Target, a TIGR03792 family protein from Spirulina: MINEWLRFRVNPELREKFIQLDQEIWDGAIATAPGYLGKEVWLGESPDEVVVIVHWESYPLWKSVPQDLVDATEAEFSAQMGAENYQLLEGRGYSIRKLPHN

Starting nanobody (both chains are numbered sequentially): QVQLQESGGGLEQPGGSLRLSCATSGVTDGISFLGWYRQAPGKQRELVATFLSDGDTAYADFVEGRFTISRDNAKNTVYLQMNGLRPEDTAVYYCHADVIIKPFGRGDEYWGQGTQVTVSS

Predicted starting complex, target first:
Amino acid sequence: MINEWLRFRVNPELREKFIQLDQEIWDGAIATAPGYLGKEVWLGESPDEVVVIVHWESYPLWKSVPQDLVDATEAEFSAQMGAENYQLLEGRGYSIRKLPHN
Amino acid sequence: QVQLQESGGGLEQPGGSLRLSCATSGVTDGISFLGWYRQAPGKQRELVATFLSDGDTAYADFVEGRFTISRDNAKNTVYLQMNGLRPEDTAVYYCHADVIIKPFGRGDEYWGQGTQVTVSS
Repeated sequence: MINEWLRFRVNPELREKFIQLDQEIWDGAIATAPGYLGKEVWLGESPDEVVVIVHWESYPLWKSVPQDLVDATEAEFSAQMGAENYQLLEGRGYSIRKLPHN
Repeated sequence: QVQLQESGGGLEQPGGSLRLSCATSGVTDGISFLGWYRQAPGKQRELVATFLSDGDTAYADFVEGRFTISRDNAKNTVYLQMNGLRPEDTAVYYCHADVIIKPFGRGDEYWGQGTQVTVSS
């Protein structure tokens, strides 16, 4: 299993809007994607930071998400959020060695 | 910009070996994934092997332990050691870098020119 780890800077007055739009737009778009396992959203120490962590079954399944879907979803998110109000600072893919017990 | 240049392709017999090299240059900060894809005639490009951001590796299932990805950071080079070659491994092999600038998908992708690997039947 692999994490998609995304660190954003956001307009701090709009951080809760960012999180809500992420849920309404992005979760709606990828919830049925093959290999999508779930998502976490973490607040950073500063009010302008959000970390999004997406759990994927595998790297190939993550990369099989259609680019047209990604582009269209990002365009909708950006139109509602305002492109000047957020920025992806860093994206990483990390192996998952151990999951919490459920 | 990231620049990628492959070498080491050629003609081999079934069961043979080749080592592909990919020299990386330019702005390499922020590369999230660096590895190899291949494309046989009339087929789509498909993953072969890649380094993840943590230095771990991902391999396509068809590799079946025959190929090993490695890197030499001092030379800015990534390698694909290909052992147990089969005729179905015949393809153009591309070095690939991915810089994540968009959530949930492919970011900016960079490709080399490709190197031909041919395994005789």

All structures here are computed, and every binding outcome is a prediction from the modeled interface, not a measurement.

## Trial 1: S32Y/F104D

S32Y/F104D is predicted to weaken binding relative to the starting design, our baseline. Binder S32 in CDR1 hydrogen-bonds to the backbone of target G91, while F104 in CDR3 fills a largely hydrophobic pocket including target W26, I30 and V54. The variant has no reliable pose, but aspartate plausibly suits that pocket poorly.

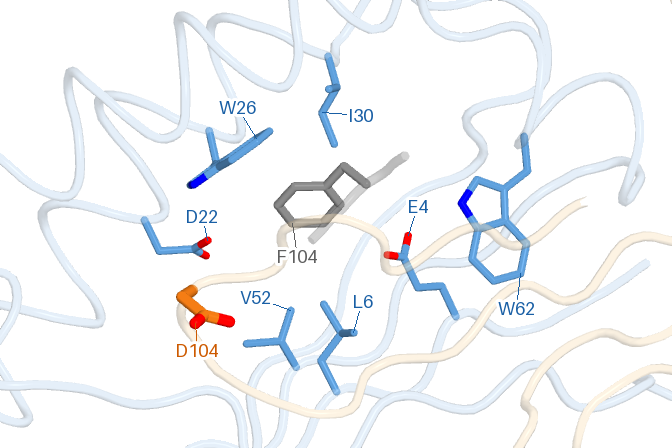
F104D overlaid on the baseline pose near target W26 and I30, with the old side chain gray, the new one orange and target residues blue. In every panel, a dashed line is a polar contact in that particular model; the description keeps to bonds found in a majority of the models.

## Trial 2: I100D/G105K

This CDR3 pair is predicted to be deleterious. In the baseline, I100 rests against target W62, G91 and R92, and G105 makes a backbone hydrogen bond to target K63. The new placement is uncertain; lost nonpolar contact or a lysine too near K63 could be responsible.

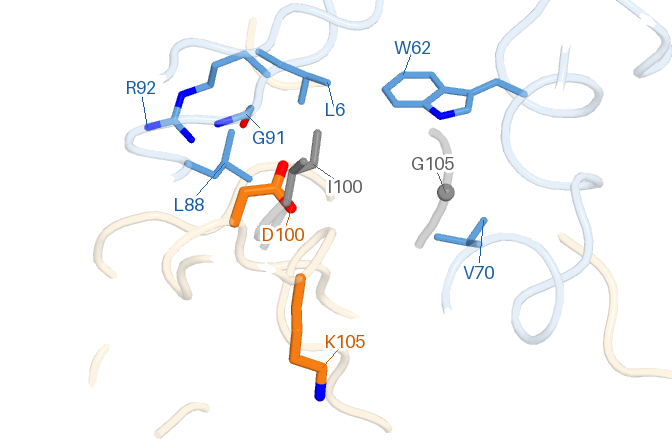
I100D/G105K near target W62, G91 and R92.

## Trial 3: F33V/S53I

F33V/S53I is predicted to weaken binding. Binder F33 in CDR1 touches target Y59, W62, K63 and G93, and S53 in CDR2 hydrogen-bonds to the G93 backbone. Valine covers less surface and isoleucine lacks a hydroxyl, though without a dependable pose neither explanation can be checked.

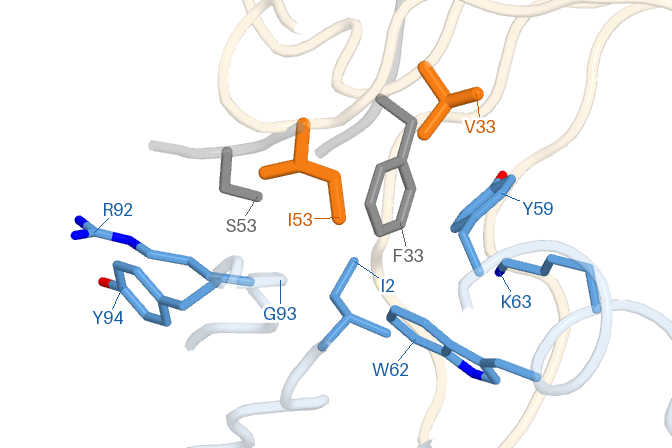
F33V/S53I near target Y59, W62 and G93.

## Trial 4: T50K

On its own, T50K is predicted to be deleterious. Binder T50 in CDR2 lies against target Y59, as do its neighbors L47, L52 and A58. No convincing pose emerges, but a long, charged lysine may not fit this cluster.

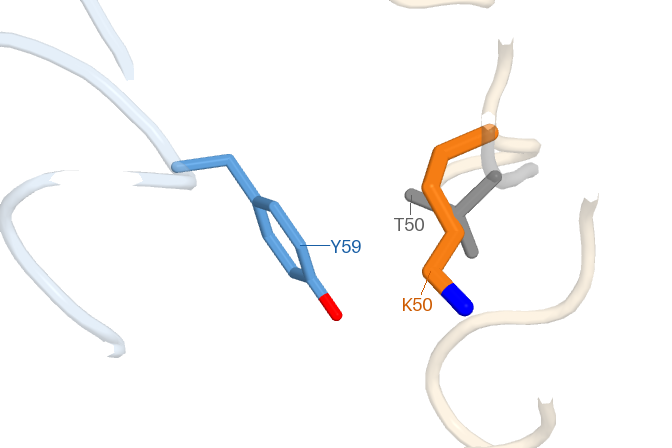
T50K beside target Y59.

## Trial 5: S53G/F104W

Binding is predicted to weaken with S53G/F104W. Glycine removes the serine side chain beside target R92, G93 and Y94, while tryptophan asks the target's W26 pocket to accept a larger ring. The pose is unresolved, and either could be the problem.

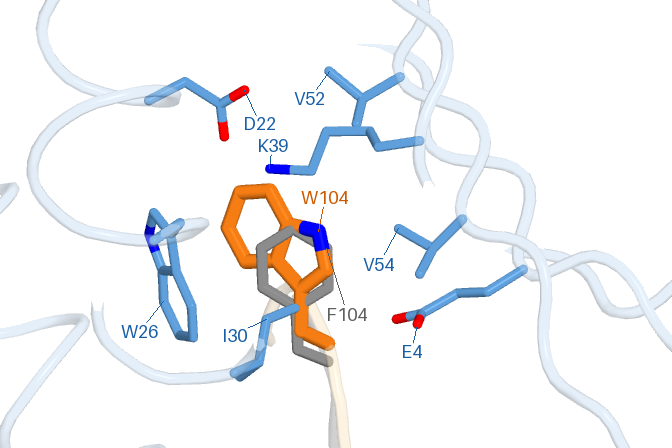
F104W among target W26, I30, K39 and V54.

## Trial 6: G30W/G105Y

G30W/G105Y is predicted to be deleterious. Binder G30 in CDR1 only grazes target R92, and G105 meets target K63 through its backbone. Replacing both glycines with aromatics may crowd the interface or restrict the loops, although the model gives no trustworthy pose.

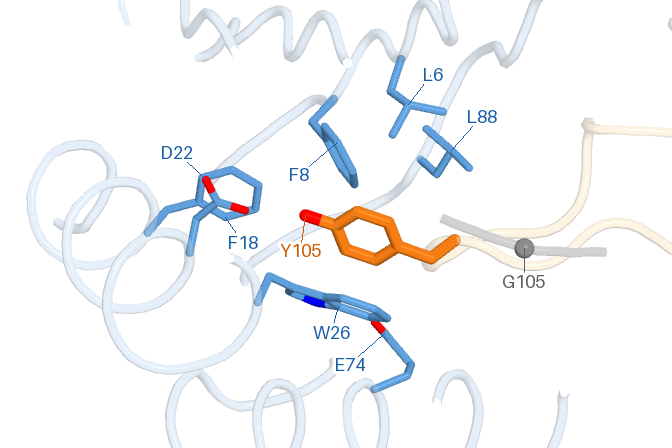
G105Y overlaid on the baseline pose near target L6, F8 and W26.

## Trial 7: D98E

D98E is predicted to strengthen binding and becomes the baseline. This CDR3 position keeps its salt bridge to target K63, and binder R106 now also leans on that lysine. Glutamate's extra methylene may let the charges pair with better geometry.

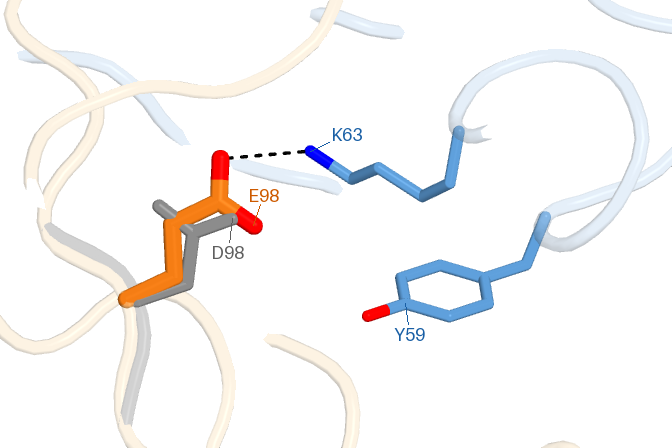
D98E near target Y59 and K63.

## Trial 8: D54G/I101T

The D54G/I101T pair is predicted to be beneficial, so both mutations carry forward. In CDR2, D54 contacted target Y94 and hydrogen-bonded to S95, whereas glycine just brushes G93 and Y94. Binder position 101 in CDR3 hardly reaches target L88 before or after. These contacts don't explain the gain.

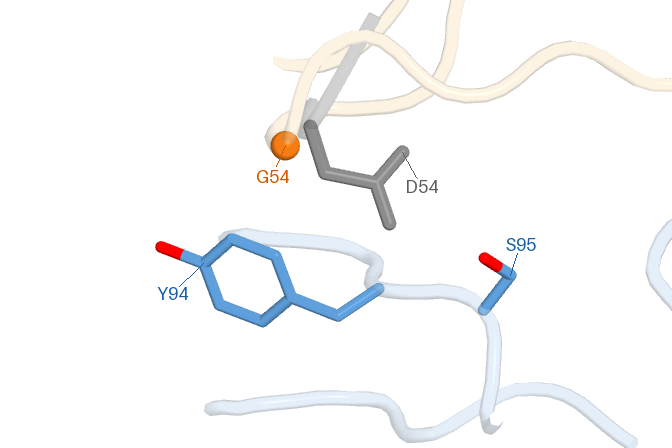
D54G beside target Y94 and S95.

## Trial 9: S53N/I100E

S53N/I100E is predicted to weaken binding. Binder N53 preserves serine's contacts. E100 gains a salt bridge to target K63, but loses the packing on W62 and R92 and approaches the negatively charged target E4. Binder L52 and P103 also lose contact with target S95 and L6, respectively. Repulsion and poorer packing probably outweigh the new bridge.

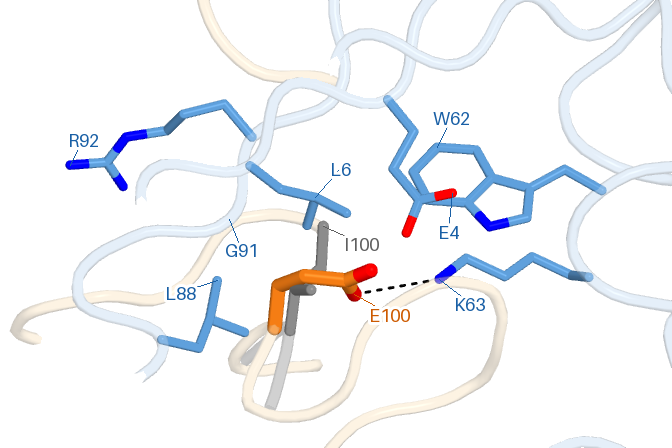
I100E near target E4, W62 and K63.

## Trial 10: G54D/R106Y

Together, G54D/R106Y are predicted to strengthen binding, giving a new baseline that retains E98 and T101. Restoring D54 recovers the Y94 contact and S95 hydrogen bonds on the target, though binder L52 leaves S95. In CDR3, Y106 keeps arginine's packing on target K63 and backbone hydrogen bond to Q67, without a positive charge beside the lysine. Either change could contribute.

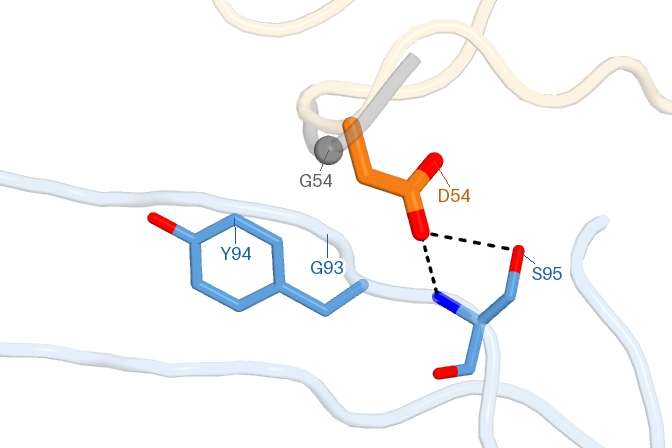
G54D beside target G93, Y94 and S95.

## Trial 11: T50N

T50N is predicted to be deleterious. Asparagine still packs against target Y59 and adds a hydrogen bond to it, but binder framework residue Y37 loses its own bond to Y59. The exchange apparently doesn't pay, and, like T50K, suggests that compact threonine fits better.

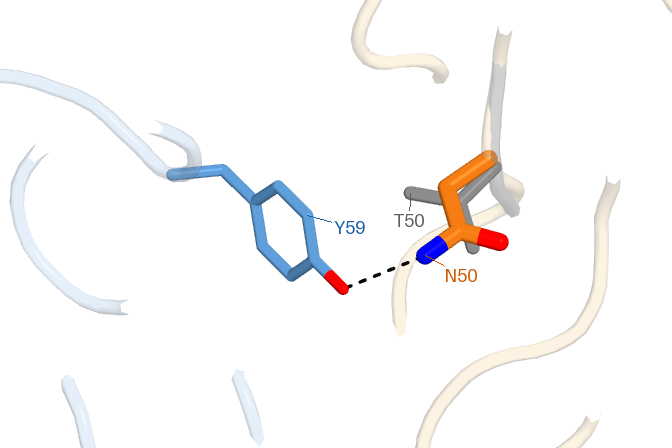
T50N beside target Y59.

## Trial 12: Y106S

Y106S is predicted to weaken binding. Serine gives up the packing on target K63 and the backbone bond to Q67, which it now scarcely contacts. Binder Y37's bond to target Y59 also disappears. Position 106 seems to need enough bulk to cover the lysine.

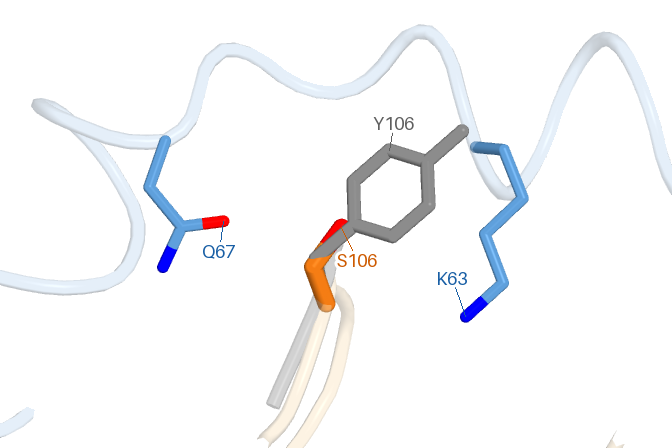
Y106S near target K63 and Q67.

## Trial 13: G30S/F33D

G30S/F33D is predicted to be strongly deleterious. Binder S30 remains marginal, near target R92. D33 hydrogen-bonds to target Y59 and forms a salt bridge with K63, but abandons W62 and G93. Binder S32, Y37 and S53 lose contacts too. The likely lesson is that polar bonds cannot replace this central ring.

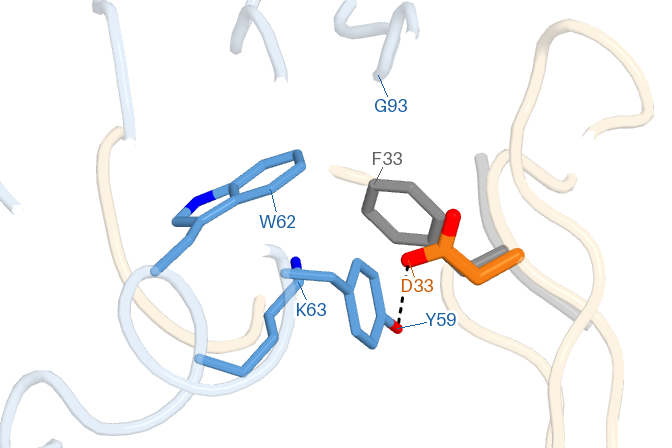
F33D among target Y59, W62, K63 and G93.

## Trial 14: F104P/G105F

Binding is predicted to weaken sharply with F104P/G105F. Binder F104 packed against target W26, I30, V54 and W56; proline keeps only W26. F105 takes over much of the pocket and the backbone bond to target E4, but misses V54 and drops glycine's bond to K63. Binder P103 trades target L6 for E74, suggesting that the loop shifts unfavorably to seat the relocated ring.

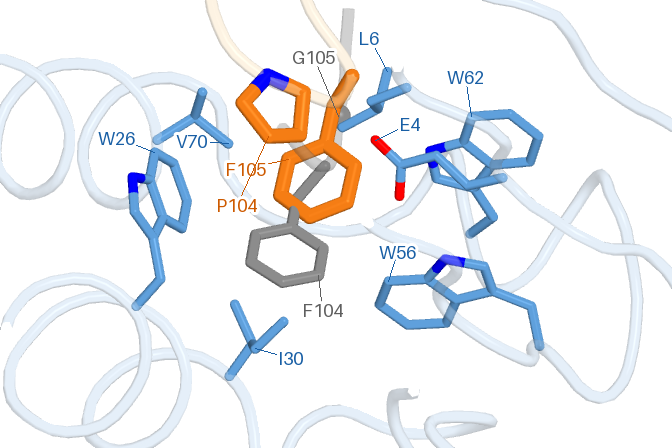
F104P/G105F near target E4, W26, I30 and W56.

## Trial 15: G105N

G105N is predicted to be deleterious. Asparagine touches target K63 and hydrogen-bonds to the V65 backbone, but glycine's backbone bond to K63 is gone. Since this mutation stands alone, it is the clearest sign that the loop prefers glycine, perhaps for its backbone freedom.

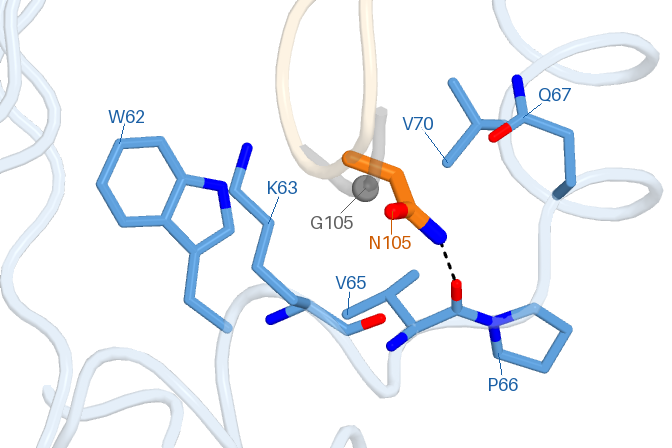
G105N near target K63 and V65.

## Trial 16: D54W

D54W is predicted to weaken binding substantially. Tryptophan contacts and hydrogen-bonds to target Y94, but forfeits the bonds to S95, and binder S53 loses its Y94 contact. Glycine also lacked the S95 bonds in a variant that improved, so disruptive bulk probably matters here too.

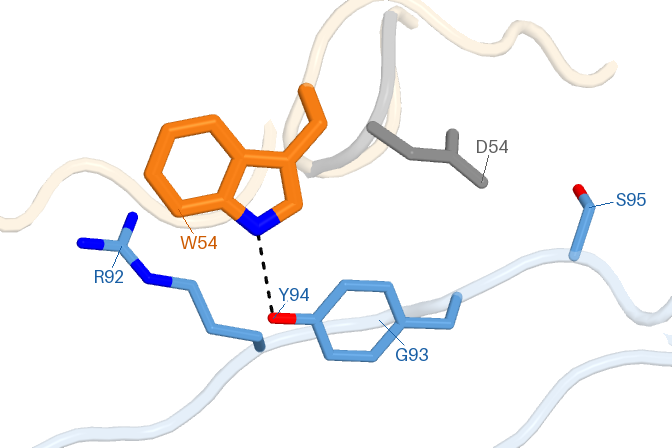
D54W beside target Y94 and S95.

## Trial 17: D54E/E98K

D54E/E98K is predicted to be highly deleterious. Glutamate lengthens the side chain that bonded to target S95, and lysine puts a positive charge where E98 paired with target K63. That repulsion is a plausible cause, but the pose is uncertain and the mutations aren't separated.

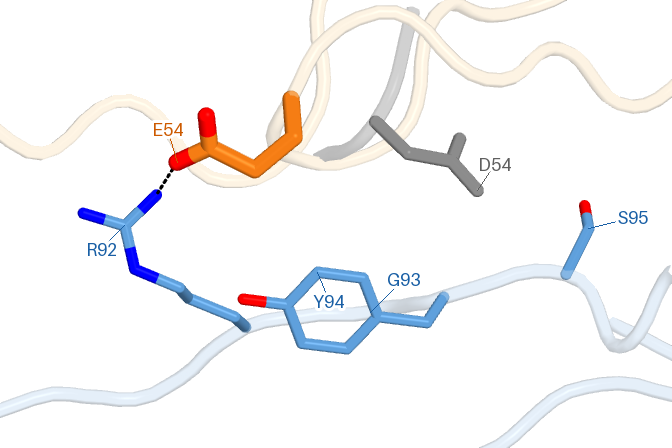
D54E near target Y94 and S95.

## Trial 18: I100F/F104G

I100F/F104G is predicted to weaken binding greatly. Binder F100 retains isoleucine's contacts and adds target L6. G104 leaves the target's W26 pocket without its ring, while the backbone bond to target E4 passes to binder G105. Binder K102 and P103 shift contacts as well. The missing ring is the likelier cause, though I100F is never tested alone.

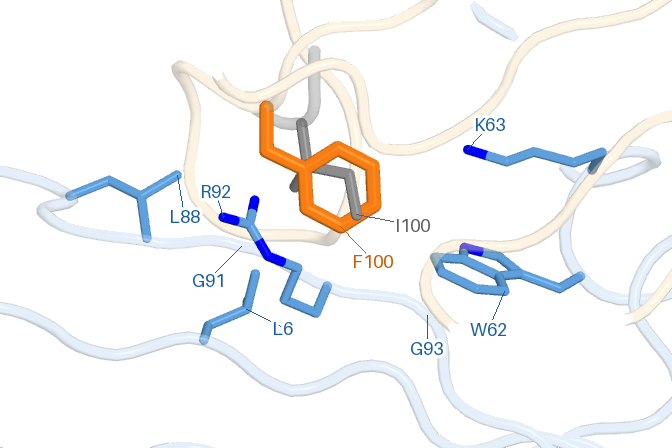
I100F near target L6, W62, G91 and R92.

## What this target wants

The best design comes from trial 10. It carries D98E/I101T/R106Y and is predicted to bind far more strongly than the starting nanobody.

Final sequence: QVQLQESGGGLEQPGGSLRLSCATSGVTDGISFLGWYRQAPGKQRELVATFLSDGDTAYADFVEGRFTISRDNAKNTVYLQMNGLRPEDTAVYYCHAEVITKPFGYGDEYWGQGTQVTVSS

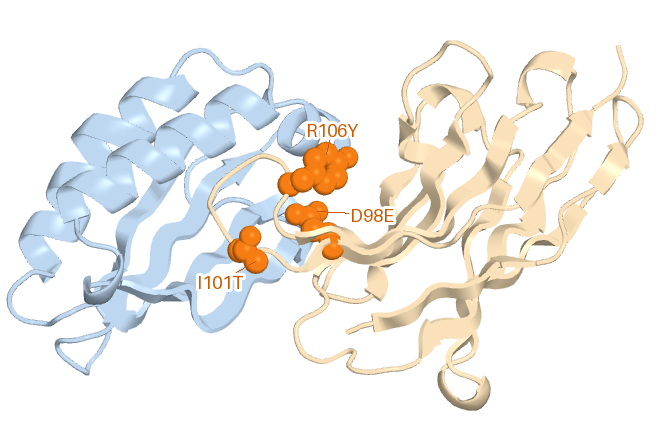
The final complex, with the target pale blue, the binder pale orange and side chains that differ from the start as orange spheres.

The predictions favor a nonpolar core: binder F104 in the target's W26/I30/V54/W56 pocket, F33 against target Y59 and W62, and I100 beside W62. This rests on paired mutations, so individual contributions remain inferred.

Around target K63, they favor glutamate at binder 98, glycine at 105 and a large side chain such as tyrosine at 106. Target Y59 suits compact T50, with binder Y37 supplying a hydrogen bond. Along target G93 to S95, small polar S53 and D54 fit well, although D54 is not indispensable. Binder D56 and K102 form salt bridges to target R97 and D71, but neither is varied.

The predictions argue against removing or relocating the F104 ring, adding bulk at 54 or 105, and placing a positive charge at 98. Above all, they discourage trading nonpolar packing for charge at 33, 100 or 104, even when a new salt bridge appears.